# Nanobody mutants against a DUF4430 protein

The target is a DUF4430 domain-containing protein from Eubacterium.

Target sequence: MNKTNLRKLSICIITILMTFSLWGCGNSKSVKSEKATQKCTLYVTCINAINSNKLQDNIRKAQPKDGVIYETKEVKFTEGESCFDILERELKNEGILIESSITPATKSVYIEGINNLYEFDCGKQSGWMYTVNGDVPNVSCSEYKIKENDEIKFQYTCNLGEDIEKK

Starting nanobody binder, numbered sequentially along the chain: EVQLAESGGGLVEPGGSLRLSCAASGRDISLYRLGWGRQAPGKQRELVATISVVGRTYYVDSVKGRFTISRDNAKNTVYLQMNSLKPEDTAVYYCNAAAFSGYFGNEQSWGQGTQVTVSS

Computed backbone of the complex, before any changes:
Amino acid sequence: MNKTNLRKLSICIITILMTFSLWGCGNSKSVKSEKATQKCTLYVTCINAINSNKLQDNIRKAQPKDGVIYETKEVKFTEGESCFDILERELKNEGILIESSITPATKSVYIEGINNLYEFDCGKQSGWMYTVNGDVPNVSCSEYKIKENDEIKFQYTCNLGEDIEKK
Amino acid sequence: EVQLAESGGGLVEPGGSLRLSCAASGRDISLYRLGWGRQAPGKQRELVATISVVGRTYYVDSVKGRFTISRDNAKNTVYLQMNSLKPEDTAVYYCNAAAFSGYFGNEQSWGQGTQVTVSS
């Protein structure tokens, strides 16, 4: 392999590392190295909206046909991160927009929309919910501190959670 | 647990107006999706108006343009302004509070109801 091919391979490696923001900045290790890295899974779906006759066609066409906005995969996190922290980071890395507000009373996040799919887009009982290990937590997604091996799912509901996958 | 108490119902002629109020206690309603449902004789209760934590509203077609839901989080109160009332609006009206998106689990509470009767 000549010097030109080796340099092209090095450029590809650097480019790949830049697409994985956790590795694209080598010096970022010093900022993040003080906390143990743990793992969870994240999944984001709007399949219930896709299958609903209440969703306007222009909104449906802008969504993935299978409803999978973020396919189930392992996500690294550090102790103290919330469900909202990983949602915001991972979806931003995919170029997927989240719209949210901070509630004044609790300083907790309220999710208004993901991927341009908003509360009430699928009727009066519709909006975004989340589950952890199949349970609907009693706290905002910004208040749930992730534990190792948690299975985190954000699911759009059309009927106040009756149509989401849960235990 | 949130406690809900409705008031403002009554007898009104067609075309008239009423304003329903719902006072909440026990919990801060700023964390709840709020709504008004109604139940006509022999019918199931249906939500007709809802307002989210951030003030977005939704109405069923039969009341859209005539009913307005609003919330006053500082007073822990939700309102329903009902204009251009029709005999079909005759029902017991119930205040609703639903914990949604991880507040208080899937808690949903209803008030005791207030009668609205639209007749000449």

All structures and binding outcomes here are computed from modelled interfaces, not measured.

Mutant 1. If we introduce arginine in place of the binder's Ser52, should we expect an improvement? Prediction: No, expect a decline. In the parent, which for now is the starting design, this CDR2 serine hydrogen-bonds to target Glu119 and rests against target Phe120. The mutant cannot be placed reliably on the target. Arginine might seem a natural partner for glutamate, but it is probably too long for a space that serine already spans.

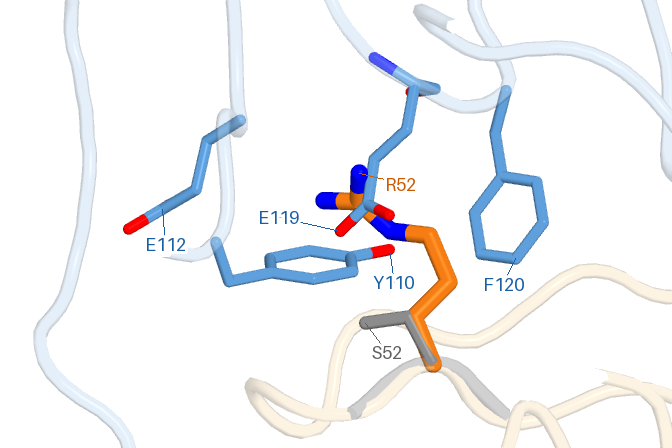
Arginine in place of Ser52, overlaid on the parent's pose near target Glu119 and Phe120, with the old side chain gray, the new one orange and target residues blue. Each close-up shows one of several predicted models, with close polar atoms joined by dashes; a bond that most other predictions lack is treated as absent in the text.

Mutant 2. If you try tyrosine in place of the binder's Thr50, what outcome for binding do you anticipate? Prediction: A decline. Thr50, in CDR2, lies against target Phe120, and with tyrosine there the model settles on no clear binding mode. Aromatic rings can stack well, but here the larger side chain may crowd the phenylalanine.

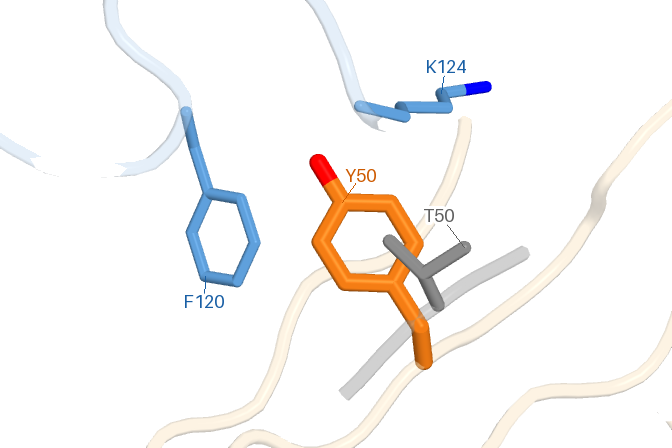
Tyrosine in place of Thr50, with target Phe120 and Lys124.

Mutant 3. Does a binder with histidine in place of both Tyr58 and Tyr103 hold the target more tightly than the parent does? Prediction: No, less tightly. Tyr58, in CDR2, covers target Phe120, Gly123 and Lys124, while Tyr103, in CDR3, touches target Ser140. The double mutant's position is uncertain. Histidine's smaller, more polar ring may cover these surfaces less well, though either mutation could be responsible.

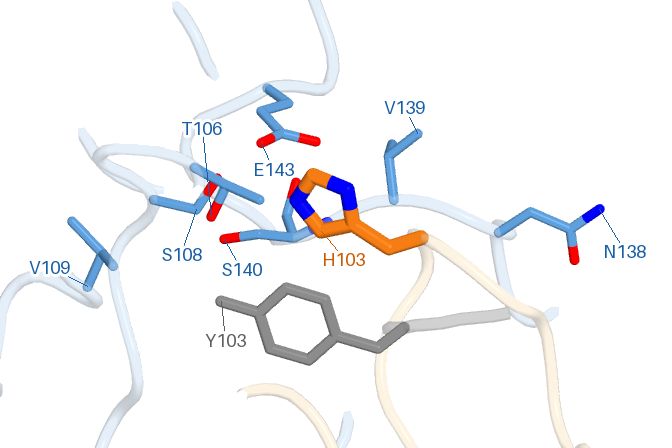
Histidine in place of Tyr103, overlaid on the parent's pose near target Thr106, Ser108 and Ser140.

Mutant 4. If we put arginine in place of the binder's Ser101, should we expect better binding? Prediction: No, expect it to weaken. This CDR3 serine forms a hydrogen bond with the backbone of target Trp128, whereas the mutant yields no dependable complex. Serine's short reach implies a close approach to the target's strand, which may leave little room for a long, charged side chain.

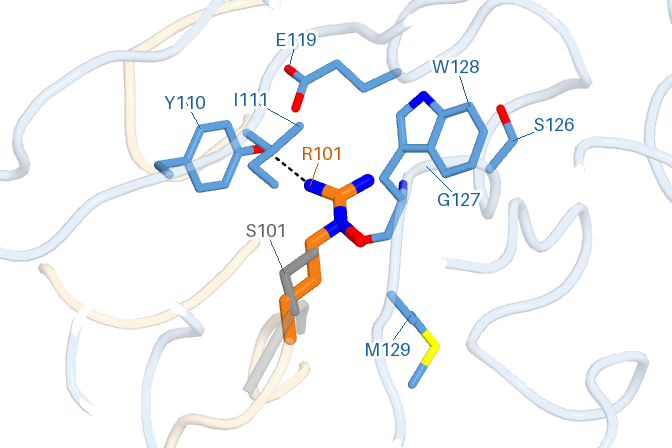
Arginine in place of Ser101, with target Tyr110, Gly127 and Trp128.

Mutant 5. What do you anticipate from leucine in place of the binder's Gly102? Prediction: A decline in binding. Gly102, in CDR3, makes a backbone-to-backbone hydrogen bond with target Val139. The leucine mutant finds no convincing fit. Leucine could in principle keep a backbone bond, so the trouble may be accommodating its bulky, wholly nonpolar side chain.

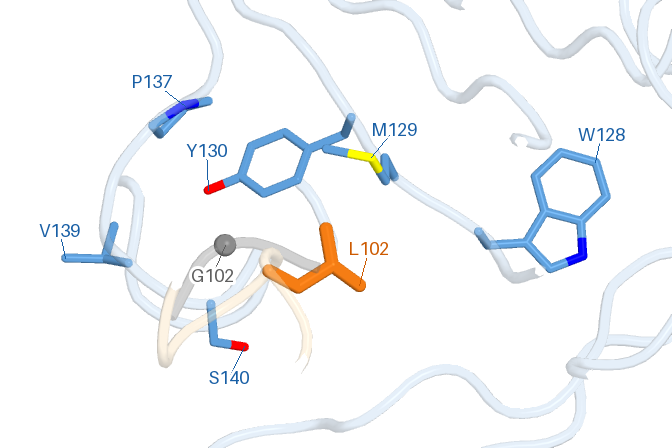
Leucine in place of Gly102, with target Trp128, Met129, Tyr130 and Val139.

Mutant 6. With asparagine in place of its Tyr58, does the binder grip more tightly than the parent? Prediction: No, less tightly. The tyrosine spreads across target Phe120, Gly123 and Lys124, and without it the binder's placement becomes unreliable. A broad ring suits both a phenylalanine and the hydrocarbon stem of a lysine, and small, polar asparagine is probably a poor substitute.

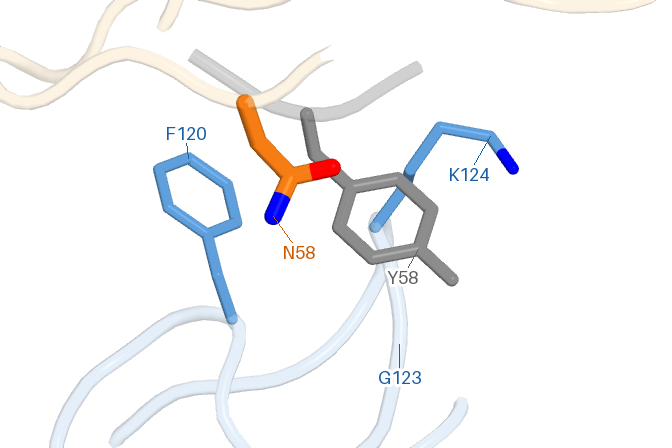
Asparagine in place of Tyr58, with target Phe120, Gly123 and Lys124.

Mutant 7. If we introduce proline in place of Thr57, should we expect the binder to improve? Prediction: No, expect no meaningful change. Threonine and proline alike only graze target Phe120. This CDR2 side chain seems to contribute little, and the backbone apparently tolerates proline's rigidity. The parent is retained.

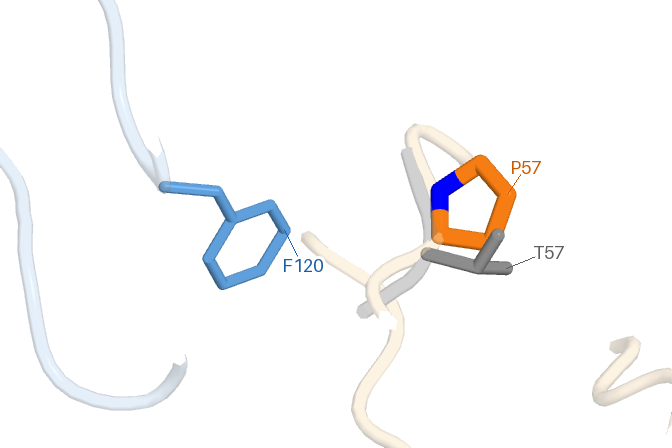
Proline in place of Thr57, with target Phe120.

Mutant 8. If you try threonine in place of the binder's Arg33, how do you expect binding to respond? Prediction: It declines. From CDR1, Arg33 forms a salt bridge with target Glu119, leans on Phe120 and hydrogen-bonds to the backbone of Lys124 and Ser126. No trustworthy arrangement emerges for the mutant. Threonine is uncharged and probably far too short to reach across this target loop.

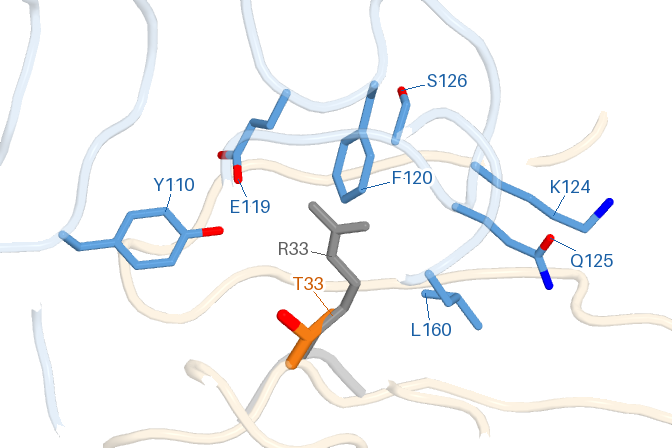
Threonine in place of Arg33, with target Glu119, Phe120, Lys124 and Ser126.

Mutant 9. Does a binder with isoleucine in place of Ser52 and histidine in place of Val54 bind more tightly than the parent? Prediction: No, less tightly. In the parent's CDR2, Ser52 bonds to target Glu119, and Val54 nestles against target Tyr110 and Glu112. The model cannot position the mutant with any certainty. Isoleucine removes a hydroxyl and both mutations add bulk, but their effects cannot be separated.

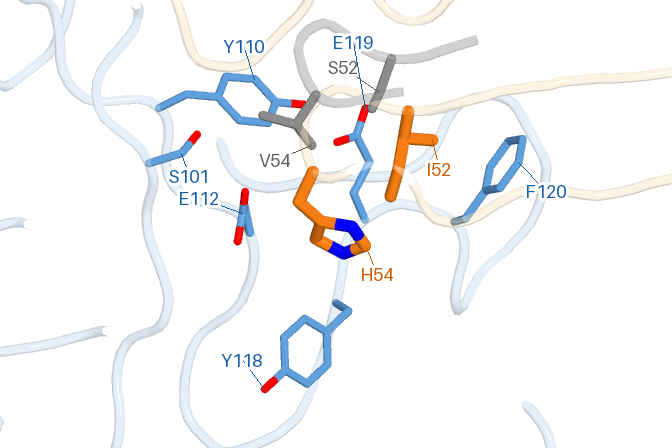
Isoleucine in place of Ser52 and histidine in place of Val54, with target Tyr110, Glu112, Glu119 and Phe120.

Mutant 10. If we give the binder leucine in place of Ser52 and proline in place of Gly102, should we expect a gain? Prediction: No, expect a decline. The parent uses these positions to hydrogen-bond with target Glu119 and Val139, and the mutant has no well-defined docking position. Leucine lacks serine's hydroxyl, while proline restricts the backbone and has no amide hydrogen to donate. Either change, or both, could account for the result.

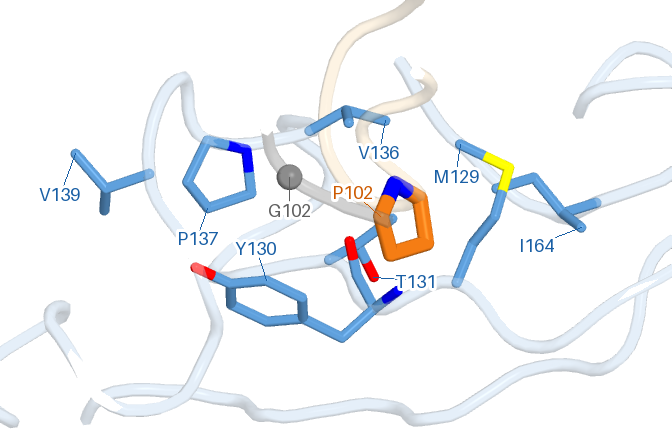
Proline in place of Gly102, overlaid on the parent's pose near target Met129, Pro137 and Val139.

Mutant 11. What outcome do you anticipate with lysine in place of the binder's Arg33? Prediction: A decline in binding. Although lysine keeps the positive charge, the modelled complex is again uncertain. Arginine's flat guanidinium group can lie against target Phe120 while donating hydrogen bonds in several directions, including to the backbone of target Ser126. That shape probably matters more than charge alone.

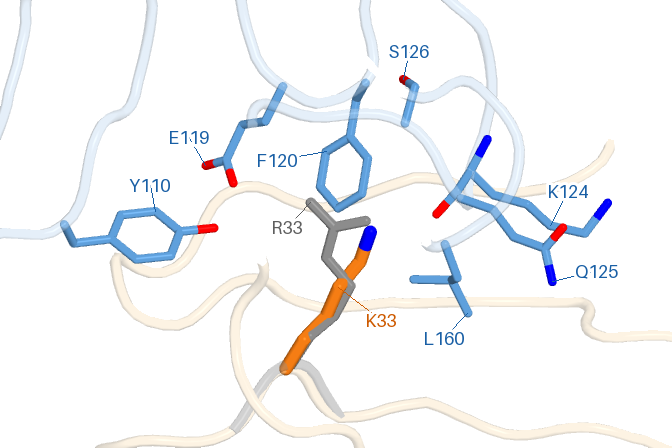
Lysine in place of Arg33, overlaid on the parent's pose near target Glu119, Phe120 and Ser126.

Mutant 12. Does a binder with glutamate in place of Asp28 and threonine in place of Gly102 hold on more tightly than the parent? Prediction: Yes, far more tightly. In CDR1, Asp28 only brushes target Ala105, and Glu28 makes no lasting contact. In CDR3, Gly102's bond to target Val139 gives way to a much deeper fit. Thr102 sits among target Ile111, Trp128, Met129, Tyr130, Cys141 and Phe154. Its hydroxyl bonds to the backbone of Ile111, and its own backbone pairs with those of Trp128 and Cys141. Binder Tyr103 also gains hydrogen bonds to target Thr103 and Thr106, while binder Leu31 loses touch with Thr106.

Unlike leucine, threonine is compact and can satisfy a polar backbone group within a mostly nonpolar pocket. The contacts thus point to Thr102, although neither mutation is tested alone. Both are carried forward in the new parent.

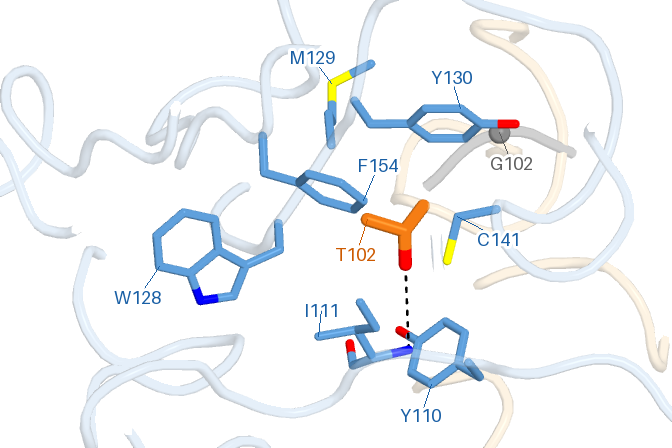
Threonine in place of Gly102, with the old binder overlaid on the new pose, among target Ile111, Trp128, Met129, Tyr130, Cys141 and Phe154.

Mutant 13. If we introduce tyrosine in place of Val54, should we expect the binder to improve? Prediction: No, expect a large decline. Valine fits against Tyr110 and Glu112 on a target strand, but the tyrosine mutant has no credible placement. The ring is probably too large for this spot and may push CDR2 away.

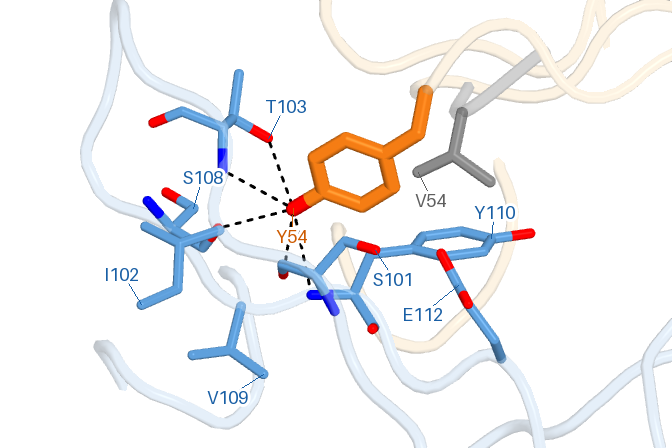
Tyrosine in place of Val54, with target Ser101, Tyr110 and Glu112.

Mutant 14. If you try glycine in place of the binder's Val54, what do you anticipate for binding? Prediction: A decline. Glycine merely skims target Ser101, Tyr110 and Glu112, giving up valine's close packing. Binder Asn106 also loses contact with target Met129 and Val136, a change the local contacts do not explain. Together with the tyrosine result, this suggests that position 54 needs a side chain of modest size.

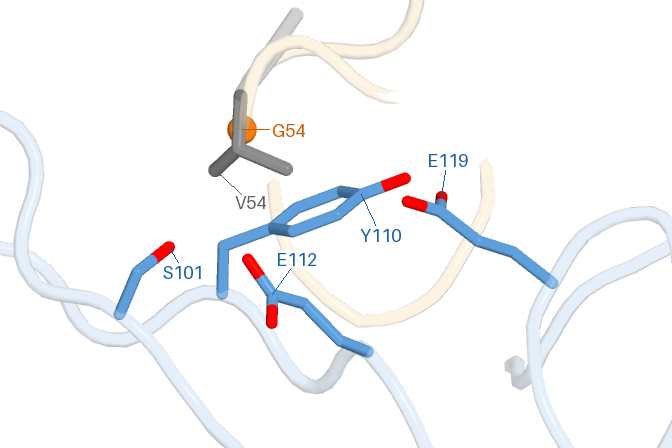
Glycine in place of Val54, with target Ser101, Tyr110 and Glu112.

Mutant 15. With leucine in place of its Tyr103, does the binder grip more tightly than the parent? Prediction: Yes, far more tightly. The tyrosine hydrogen-bonds to target Thr103 and Thr106 and lies against Thr103 and Tyr110. Leucine gives up those bonds but fits against target Thr103, Ser108 and Tyr110, keeping the backbone hydrogen bond to Ser140. Nonpolar fit seems to count for more here than the hydroxyl does.

Elsewhere, binder Phe104 gains contact with target Val139, and binder Phe100 leaves target Thr157. Binder Arg33 now meets target Leu160, losing its salt bridge to Glu119 and its bond to the Lys124 backbone, so those links appear dispensable in this setting. This mutant becomes the parent.

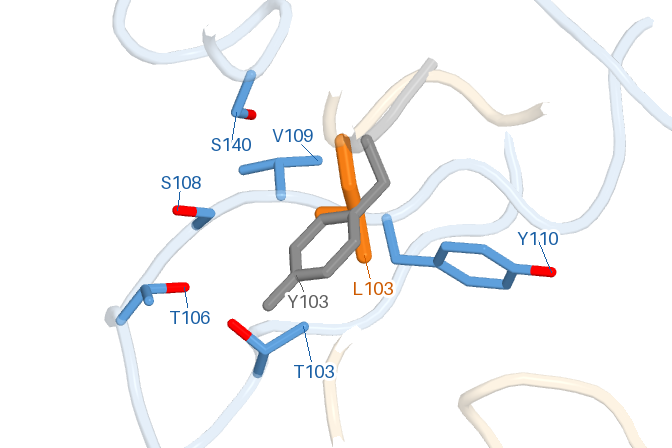
Leucine in place of Tyr103, with target Thr103, Thr106, Ser108, Tyr110 and Ser140.

Mutant 16. If we introduce arginine in place of Ser52 and leucine in place of Phe100, should we expect the binder to improve? Prediction: No, expect a large decline. In the parent, Ser52 bonds to target Glu119, and Phe100, in CDR3, rests on target Met129 and Leu160. The model finds no reliable way to seat the mutant. Leucine offers less nonpolar surface than phenylalanine, but Arg52 alone is already unfavorable in the starting design, so leucine's share is unknown.

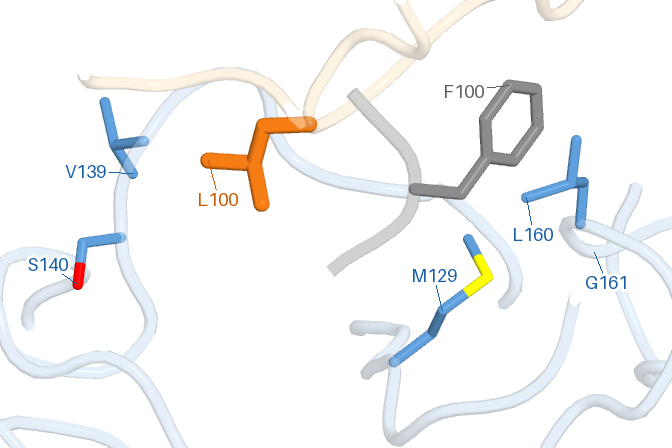
Leucine in place of Phe100, overlaid on the parent's pose near target Met129 and Leu160.

The best design overall is mutant 15, which carries Glu28, Thr102 and Leu103. Its interface is modelled with confidence, and it is predicted to bind far better than the starting design.

Final sequence: EVQLAESGGGLVEPGGSLRLSCAASGREISLYRLGWGRQAPGKQRELVATISVVGRTYYVDSVKGRFTISRDNAKNTVYLQMNSLKPEDTAVYYCNAAAFSTLFGNEQSWGQGTQVTVSS

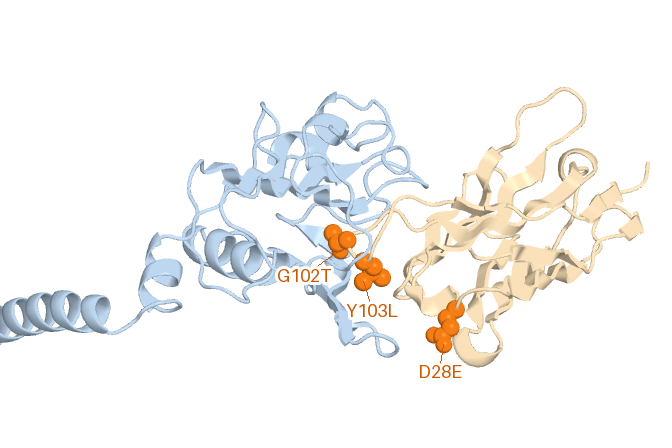
The final complex, with the target pale blue, the binder pale orange and the side chains that differ from the start as orange spheres.

In CDR3, the predictions favor close, largely nonpolar packing secured by backbone hydrogen bonds. The best design has a compact, hydroxyl-bearing threonine at 102, in the pocket around target Ile111, Trp128 and Phe154, and leucine at 103 against target Thr103, Ser108 and Tyr110. Binder Phe100 covers target Met129 and Leu160.

Around the target's loop from Glu119 to Ser126, they favor keeping arginine at binder position 33, a small threonine at 50, a hydrogen-bonding serine at 52 and a broad aromatic ring at 58, all in contact with target Phe120. Beside them, binder Val54 fits against target Tyr110 and Glu112, and binder Arg56, never varied, forms salt bridges with target Glu112 and Glu119.

The predictions disfavor bulky replacements at binder positions 50, 52 and 101, leucine at 102, tyrosine or glycine at 54, asparagine at 58, and threonine or even lysine at 33.